Fitting an antibody to a bacterial nucleotidyltransferase

The site on this bacterial nucleotidyltransferase posed a mixed chemical problem. An aspartate and an arginine lay near nonpolar side chains, glutamines and the exposed backbone of the C-terminus. Covering such a surface means displacing water, which is favorable over hydrocarbon but costly around polar groups unless they find new partners.

Target sequence: MATDVSIDELKKAISTLDEALQFSQQVKNNDVQFKIARDACIQRFEYCIELSWKVSVKKLGSQTKFPKQAVREMARADLITSAEAWLDFIEARNSSSHSYDEETAKKVFIQILLFKDEVKKLVFQLGQIS

Starting antibody Fv: VH: QVQLVQSGAEVKKPGSSVKVSCKASGGSFSDNFFSWVRQAPGQGLEWMGRILPKLGKLNYAQKFQGRVTITADKSTSTAYMELSSLRSEDTAVYYCARRDTGDDEDGRGDQYWGQGTLVTVSS VL: DIQMTQSPSSVSASVGDRVTITCRASQGISNKLAWYQQTPGKAPKLLIYAASSLQSGVPSRFSGSGSGTDFTLTISSLQPEDFATYYCQQQYDVPLTFGPGTKVDIK

The two are predicted to dock like this:
């Protein structure tokens, strides 16, 4: 294992996303503060996505360098329950990197709300690998 | 061509343990999920847990957590299930089953089943 | 845990009858459902996977349908070897729970 991408790093990234999500709920009635909080959620989501598939590829012993292929391999080992959901997360992450409009931010935020539960399932399943 | 051959029937006393073996032949052993499923007399099927031998990846049903140990020996192509602290309600036929991983295998069930091992727990 | 239910618990039928068995999940499981046949004293046999895909070697009189929470197994024309108990199993999330079974008996 040449790179120190670990489950612990993924857990830390998830914790930072959870903090940003909690703040977004606290400020949901203040439009300016909510949009700032949502942008923090999006950025932390992007990092969580990157770590999710990289940690998984490492645990699988895979040479895959592409996130969508990594997701399919994760599904085949039952690290995740739905390849389709995770492919949507990857697409949401790609959309946020190429567009900064309000509609894109809303769509990505909906995906982050789904992702927060799915990534915790992934962490659990990764812990079941010896 | 694929076969799963299980160890023979056992009679056990309450409080003891049982270890059932499942010898696999045909196809790759380490790349496939091996599940353990039991069936009490006159009852339905109950999923206990599984292993993916290549990764040592384990899942247990919560009901059996702490009492069941599932292992695999790649060198002999054999999966094992050990159930401890046996009770009379553990009397059942215990099956091993294999799910192949593959190209588009979402929602695959277990294609191959062992013949079953009757475990009787009586005082 | 995802609970699976089946209906009916049993059915009496004659050779040639159409038999329909339903399976319901306590939450959405997409199409991740398998159907098994079990005759007395034998191991279960996979019939259908991914809700509607026929396992190799299984006769075409067996078919499956559904997605989400509601699923159906249909035997279009019952044969003598089809008198058995039928189980659904969700493949969506561990524990990979089974339904309680539907017994198909001779009338």
């Amino acid at each position: 294992m040449a790179t120190d991408v670990s489950i612990d790093e993924l857990k830390k990234a998830i914790s930072t996303l959870d903090e940003a999500l909690q703040f977004s709920q606290q400020v949901k009635n203040n439009d300016v503060q909510f949009k700032i909080a949502r942008d923090a959620c999006i950025q932390r989501f992007e990092y969580c996505i990157e770590l999710s598939w990289k940690v998984s590829v490492k645990k699988l012993g895979s040479q895959t360098k592409f996130p969508k292929q990594a997701v399919r391999e994760m599904a085949r080992a039952d690290l995740i329950t739905s390849a389709e959901a995770w492919l949507d997360f990857i697409e949401a992450r790609n959309s946020s990197s190429h567009s900064y409009d309000e509609e894109t931010a809303k769509k990505v935020f909906i995906q982050i709300l789904l992702f927060k539960d799915e990534v915790k399932k992934l962490v659990f399943q990764l812990g079941q690998i010896s | 061509q694929v076969q799963l051959v299980q160890s023979g029937a056992e009679v056990k006393k309450p409080g003891s343990s049982v270890k059932v073996s499942c010898k696999a032949s045909g196809g790759s052993f380490s790349d496939n999920f091996f599940s353990w499923v039991r069936q009490a007399p006159g009852q339905g099927l109950e999923w206990m847990g599984r292993i993916l031998p290549k990764l040592g990846k384990l899942n247990y049903a919560q009901k059996f957590q702490g009492r069941v140990t599932i292992t695999a020996d790649k060198s002999t192509s054999t999966a094992y299930m050990e159930l401890s602290s046996l009770r009379s309600e553990d009397t059942a036929v215990y099956y091993c089953a294999r799910r192949d991983t593959g190209d588009d295998e979402d929602g695959r069930g277990d294609q191959y089943w062992g013949q079953g091992t009757l475990v009787t727990v009586s005082s | 845990d995802i609970q699976m239910t089946q209906s009916p618990s049993s059915v009496s039928a004659s050779v040639g009858d159409r038999v329909t068995i339903t399976c319901r999940a306590s939450q959405g499981i997409s199409n991740k459902l398998a159907w098994y046949q079990q005759t007395p004293g034998k191991a279960p046999k996979l019939l259908i996977y991914a809700a509607s895909s026929l396992q190799s070697g299984v006769p075409s009189r067996f078919s499956g349908s559904g997605s989400g929470t509601d699923f159906t197994l249909t035997i279009s024309s019952l044969q003598p070897e089809d008198f058995a108990t039928y189980y659904c199993q969700q493949q969506y999330d561990v524990p990979l729970t089974f339904g309680p079974g539907t017994k198909v008996d001779i009338k």

Antibody residues carry H: for the heavy chain or L: for the light chain, numbered sequentially along each; unprefixed residues belong to the target. All structures and outcomes here were computed, and nothing was measured in a lab.

In the starting model, CDR-H2 lay along the target's C-terminal end, H:Arg50 and H:Arg99 formed salt bridges with Asp78, and CDR-L3 rested against Thr81. Each candidate was built from the running best and compared with it.

1. The first replacement was H:Asn59 to Ile, in CDR-H2, where the asparagine hydrogen-bonded to Gln125. It was predicted to be very harmful, and the antibody could no longer be placed with confidence. Isoleucine has no amide, so it probably left Gln125 without a polar partner.

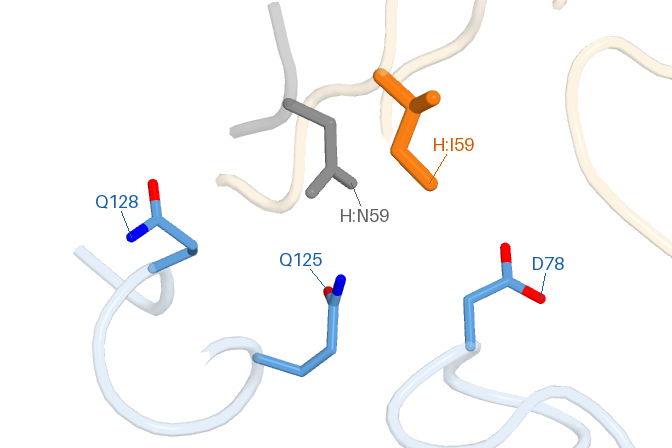
H:Asn59 to Ile, with the old side chain gray, the new one orange, and target residues Asp78, Gln125 and Gln128 blue. In every panel, a dashed line is a polar contact in that particular model; the text goes by what most predictions agree on, which may be fewer bonds.

2. H:Phe33 to Tyr added a hydroxyl to a CDR-H1 ring that lay against Ala77 and Asp78. The predicted effect was severely harmful, with no reliable pose. The hydroxyl may have crowded the site or been buried without a partner.

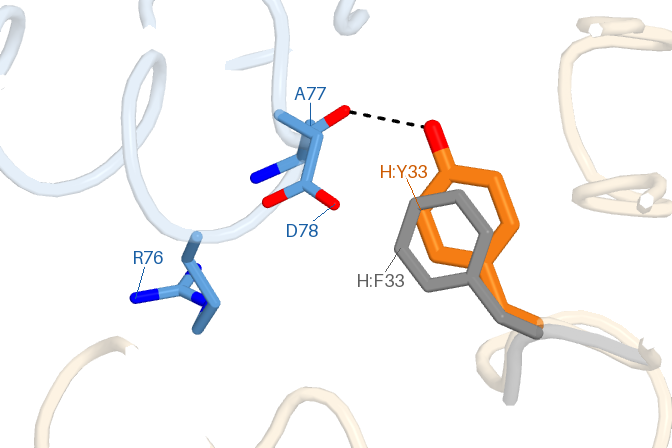
H:Phe33 to Tyr beside Arg76, Ala77 and Asp78.

3. H:Leu55 to Gly removed a CDR-H2 side chain nestled against Leu60 and Ile129, at a position whose backbone hydrogen-bonded to Ser130. This was predicted to be very harmful, and no convincing complex emerged. Glycine likely gave up the nonpolar contact and loosened the loop.

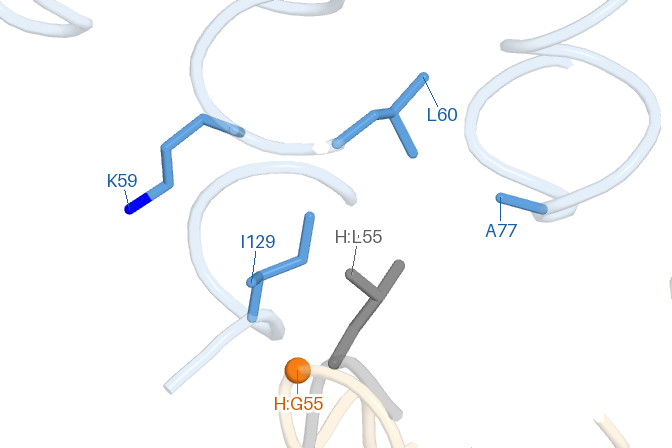
H:Leu55 to Gly, overlaid on the earlier pose, with Lys59, Leu60, Ala77 and Ile129.

4. L:Val94 to Ala trimmed a CDR-L3 residue that grazed Gln125. The change was predicted to be helpful and entered the running best. Alanine made no lasting target contact, but a salt bridge appeared between H:Asp104 and Arg76. The smaller side chain perhaps let the antibody settle differently.

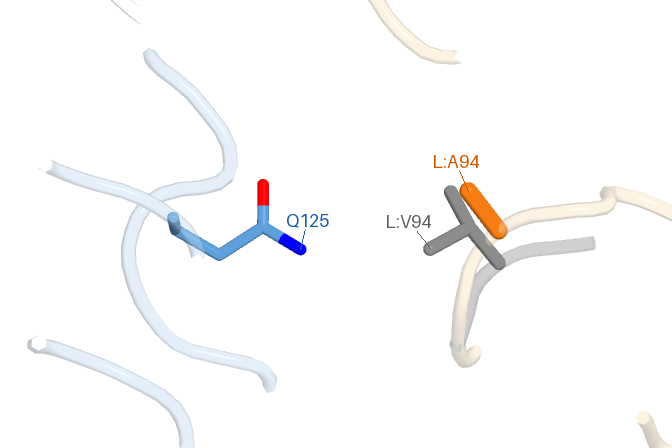
L:Val94 to Ala near Gln125.

5. L:Asn31 to Ser altered a CDR-L1 residue with no persistent target contact. It was predicted to be harmless but brought no clear gain, so it was not kept. Serine also made no stable contact, which probably explained the indifference.

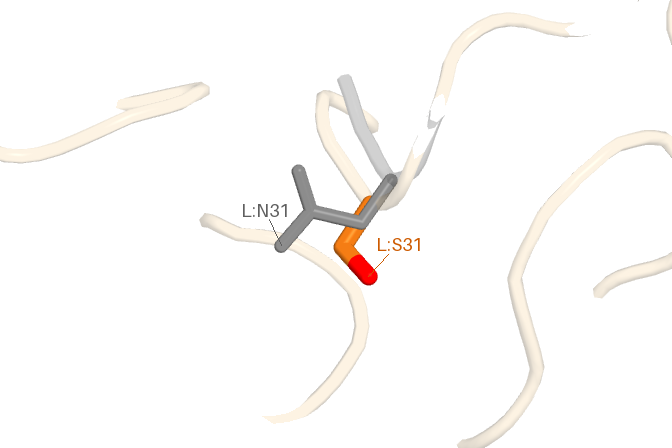
L:Asn31 to Ser, with no target residue close enough to draw.

6. L:Asp93 to Val replaced a CDR-L3 acid that leaned on Thr81. The prediction was strongly harmful, leaving the docking uncertain. A branched, nonpolar side chain may have suited the threonine's surroundings or the loop's shape poorly.

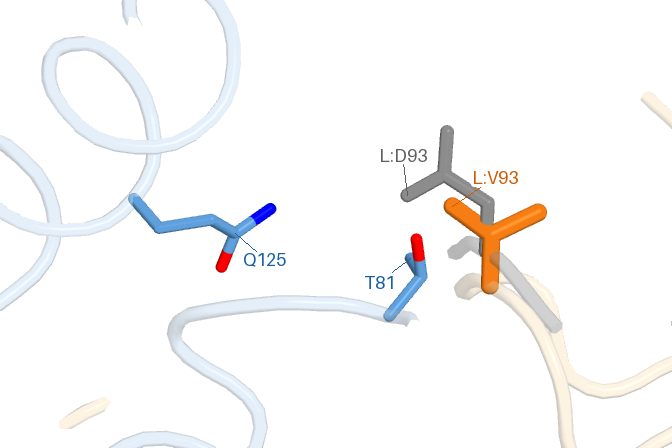
L:Asp93 to Val with Thr81 and Gln125.

7. This candidate combined H:Phe33 to Tyr, at the contact with Ala77 and Asp78, and L:Asp93 to Ser, at the contact with Thr81. Together they were predicted to be very harmful, yielding no dependable structure. The tyrosine had already done similar damage alone, so the serine's effect remained unknown.

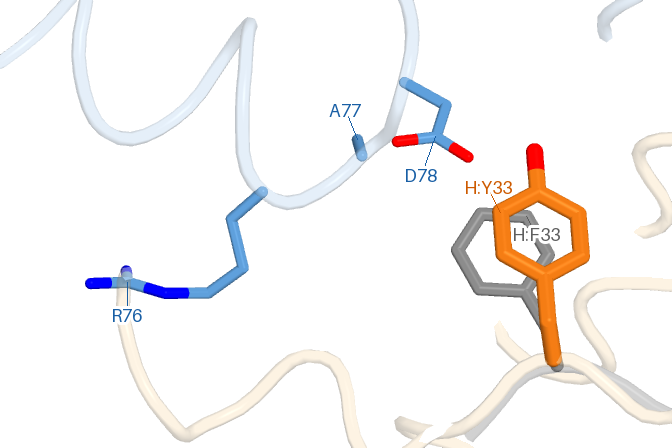
H:Phe33 to Tyr with Arg76, Ala77 and Asp78.

8. H:Leu55 to Lys introduced a charge where leucine touched Leu60 and Ile129 and paired its backbone with Ser130. It was predicted to be highly harmful, and the antibody's placement became unclear. Burying an ammonium group against nonpolar residues was probably too costly.

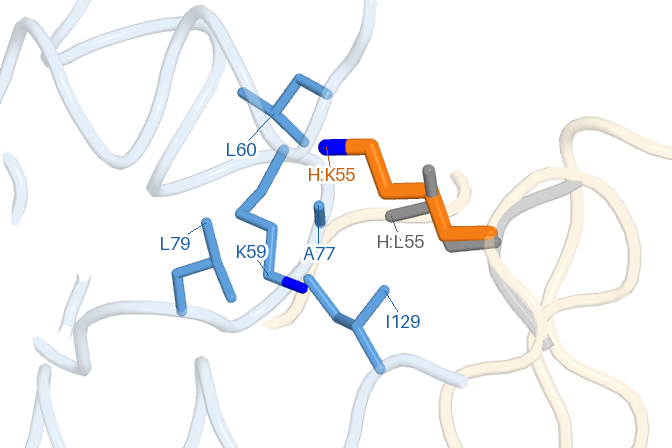
H:Leu55 to Lys, overlaid on the earlier pose, with Lys59, Leu60, Ala77, Leu79 and Ile129.

9. H:Leu55 to Phe offered the leucine's neighbors, Leu60 and Ile129, an aromatic ring. This too was predicted to be very harmful, with no trustworthy pose. Being nonpolar was apparently insufficient, and the larger, flat ring may not have fitted.

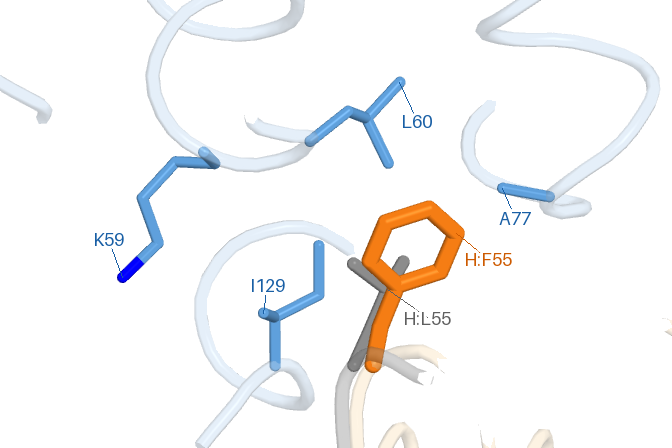
H:Leu55 to Phe among Lys59, Leu60, Ala77 and Ile129.

10. H:Lys57 to Leu in CDR-H2 came with H:Gly102 to Ser in CDR-H3. The lysine lay against Leu79, Gln125, Gln128 and Ile129 and hydrogen-bonded to Gln125 and the Asp78 backbone, while the glycine had no regular contact. Predicted to be helpful, both replacements were carried forward. Leucine rested on Gln128 and Ile129, and serine brushed Arg76. Avoiding a partly buried charge may have outweighed the lost hydrogen bonds, but neither replacement was tested alone.

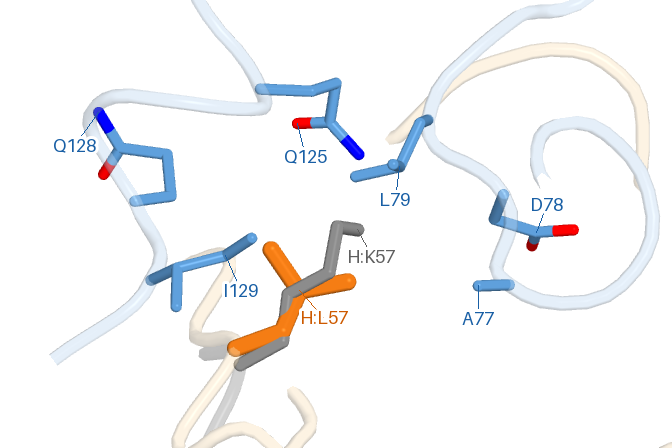
H:Lys57 to Leu with Ala77, Asp78, Leu79, Gln125, Gln128 and Ile129.

11. H:Leu58 to Ala was paired with L:Ser30 to Asp. The CDR-H2 leucine shared a backbone hydrogen bond with Gln128, and the CDR-L1 serine had no consistent target partner. The pair was predicted to be severely harmful, leaving the complex unresolved. Alanine can make the same backbone bond, so the contacts did not explain this, and either change could have been responsible.

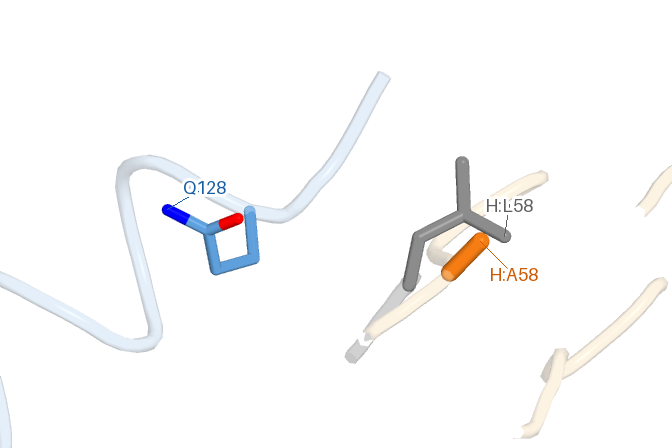
H:Leu58 to Ala, overlaid on the earlier pose, beside Gln128.

12. H:Leu55 to Met put a similarly sized nonpolar side chain where leucine met Leu60 and Ile129. Even this was predicted to be very harmful, and no clear pose resulted. The patch seemed to favor leucine's branched shape over a longer, more flexible chain.

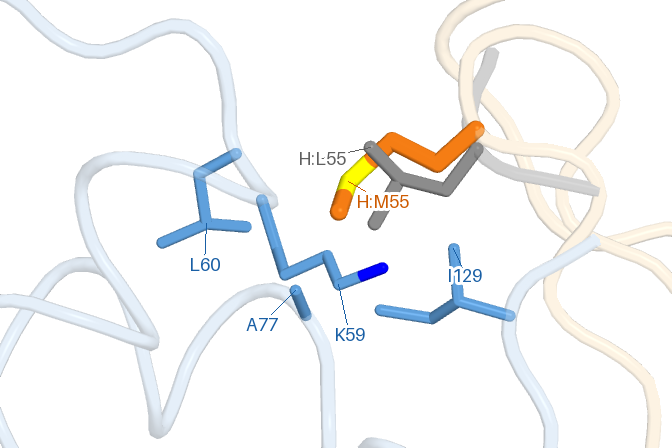
H:Leu55 to Met, overlaid on the earlier pose, with Lys59, Leu60, Ala77 and Ile129.

13. H:Ser102 to Ile enlarged the CDR-H3 residue that skimmed Arg76. Its predicted effect was strongly harmful, with the antibody no longer reliably positioned. Since glycine and serine had both been accommodated, the loop probably needed something small here.

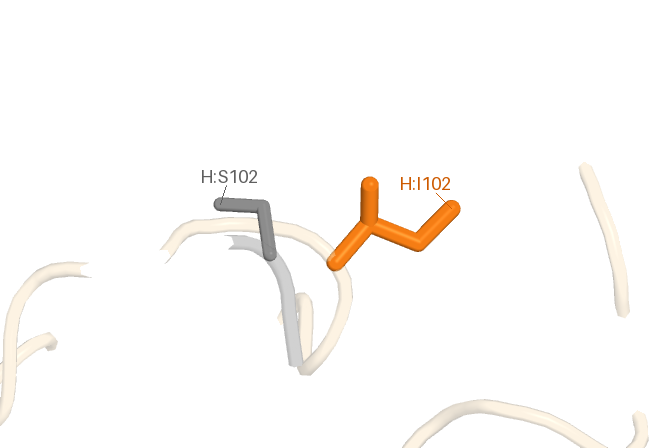
H:Ser102 to Ile, overlaid on the earlier pose, with no target residue close enough to draw.

14. H:Arg50 to Ile replaced a CDR-H2 residue that pressed against Asp78 and formed a salt bridge with it. This was predicted to be harmful. The antibody adopted a different pose, with the isoleucine against the target's Ile36, suggesting that the charge pair had helped fix its orientation.

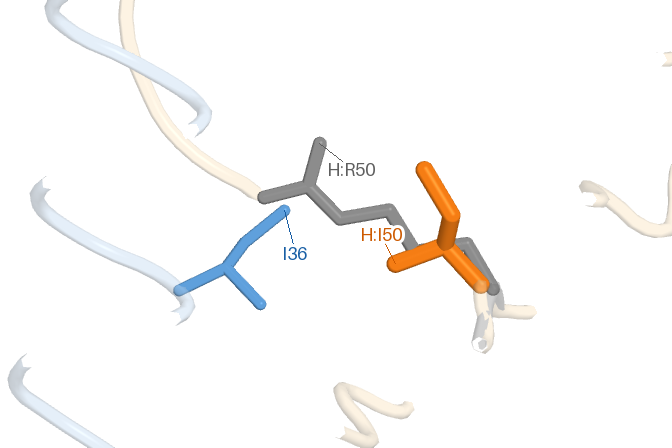
H:Arg50 to Ile near Ile36, with the old binder overlaid on the new pose.

15. L:Lys32 to Val shortened a CDR-L1 side chain that, in the running best, hydrogen-bonded to the Thr81 backbone. The prediction came out harmful. Valine kept no steady hold on the target, presumably because it lacked both lysine's reach and its donor group.

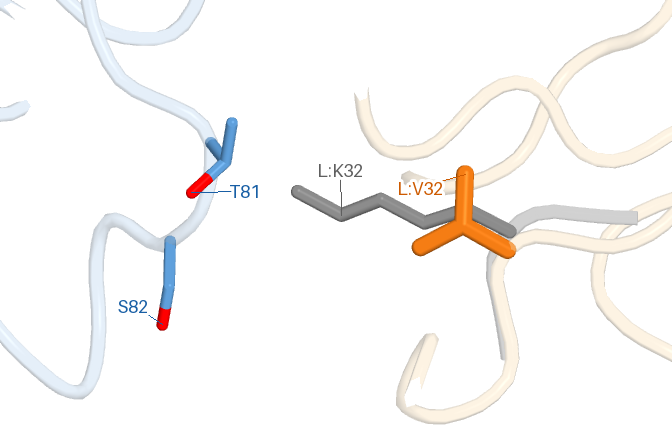
L:Lys32 to Val beside Thr81 and Ser82.

16. H:Asp103 to Lys reversed the charge of a CDR-H3 residue in light contact with Arg76. It was predicted to be helpful and joined the running best. Lysine also only grazed Arg76, but H:Thr101 now lay against that arginine. Simple charge pairing would have favored aspartate, so the gain may have come from a rearranged loop.

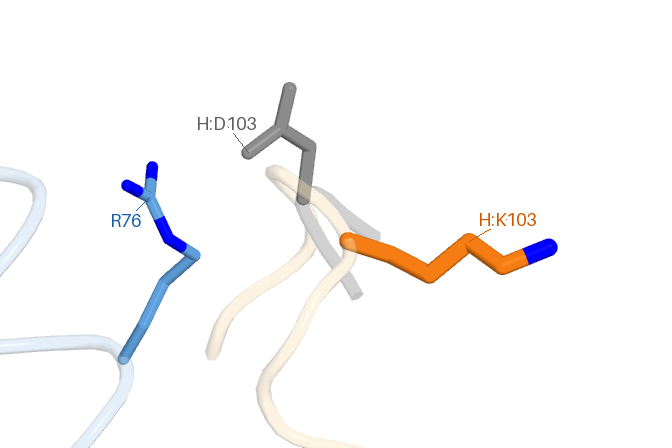
H:Asp103 to Lys near Arg76.

17. H:Phe33 to Val shrank the residue on Ala77 and Asp78, while H:Leu55 to Tyr enlarged the one contacting Leu60, Ile129 and Ser130. The combination was predicted to be harmful. Valine scarcely reached Asp78, and tyrosine met Leu60 and Ala77 but lost Ile129 and the Ser130 backbone bond. H:Leu57 gained contact with Asp78 and L:Tyr92 hydrogen-bonded to Glu118, yet L:Tyr92 and L:Asp93 left Thr81, and H:Thr101 left Arg76. The two size changes seemed to shift the interface, though their shares could not be separated.

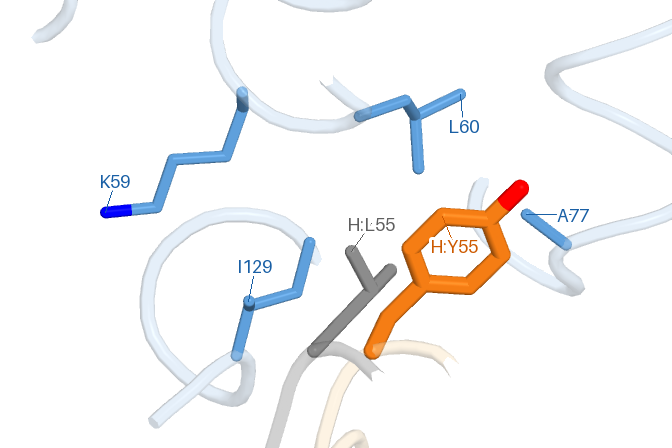
H:Leu55 to Tyr with Lys59, Leu60, Ala77 and Ile129.

The best design overall was candidate 16, carrying L:Val94 to Ala, H:Lys57 to Leu, H:Gly102 to Ser and H:Asp103 to Lys. It was predicted to be far better than the start, although its modelled interface was only moderately confident.

Final sequence: VH: QVQLVQSGAEVKKPGSSVKVSCKASGGSFSDNFFSWVRQAPGQGLEWMGRILPKLGLLNYAQKFQGRVTITADKSTSTAYMELSSLRSEDTAVYYCARRDTSKDEDGRGDQYWGQGTLVTVSS VL: DIQMTQSPSSVSASVGDRVTITCRASQGISNKLAWYQQTPGKAPKLLIYAASSLQSGVPSRFSGSGSGTDFTLTISSLQPEDFATYYCQQQYDAPLTFGPGTKVDIK

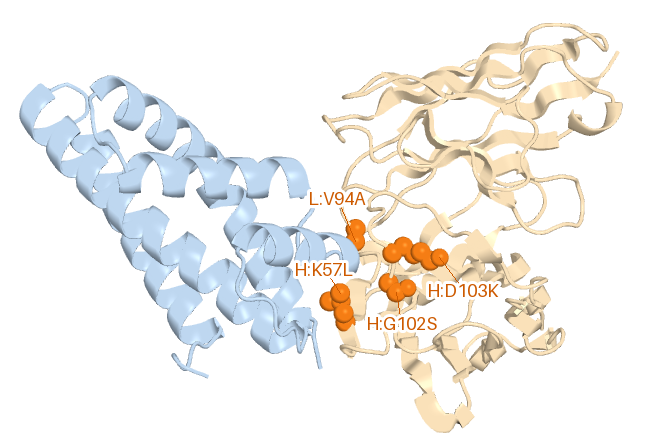
The whole final complex, with the target pale blue, the binder pale orange, and side chains that differ from the start as orange spheres.

The predictions favored a binder with CDR-H2 fitted closely to the target's C-terminal end. That meant leucine at H:55 against Leu60 and Ile129, asparagine at H:59 for Gln125, and backbone hydrogen bonds from H:Leu55 and H:Gly56 to Ser130 and from H:Leu58 to Gln128. Around Ala77 and Asp78, they favored phenylalanine at H:33 and a positive arginine at H:50, alongside the untested H:Leu52 and H:Arg99. At Thr81, they preferred the polar L:Lys32 and L:Asp93 to valine.

Predicted gains came from a small residue at L:94, lysine at H:103, and leucine at H:57 together with serine at H:102. The changes to avoid were bulk at H:102, nonpolar substitutes for the polar contacts at H:50, H:59, L:32 and L:93, and even conservative replacements of H:Phe33 or H:Leu55.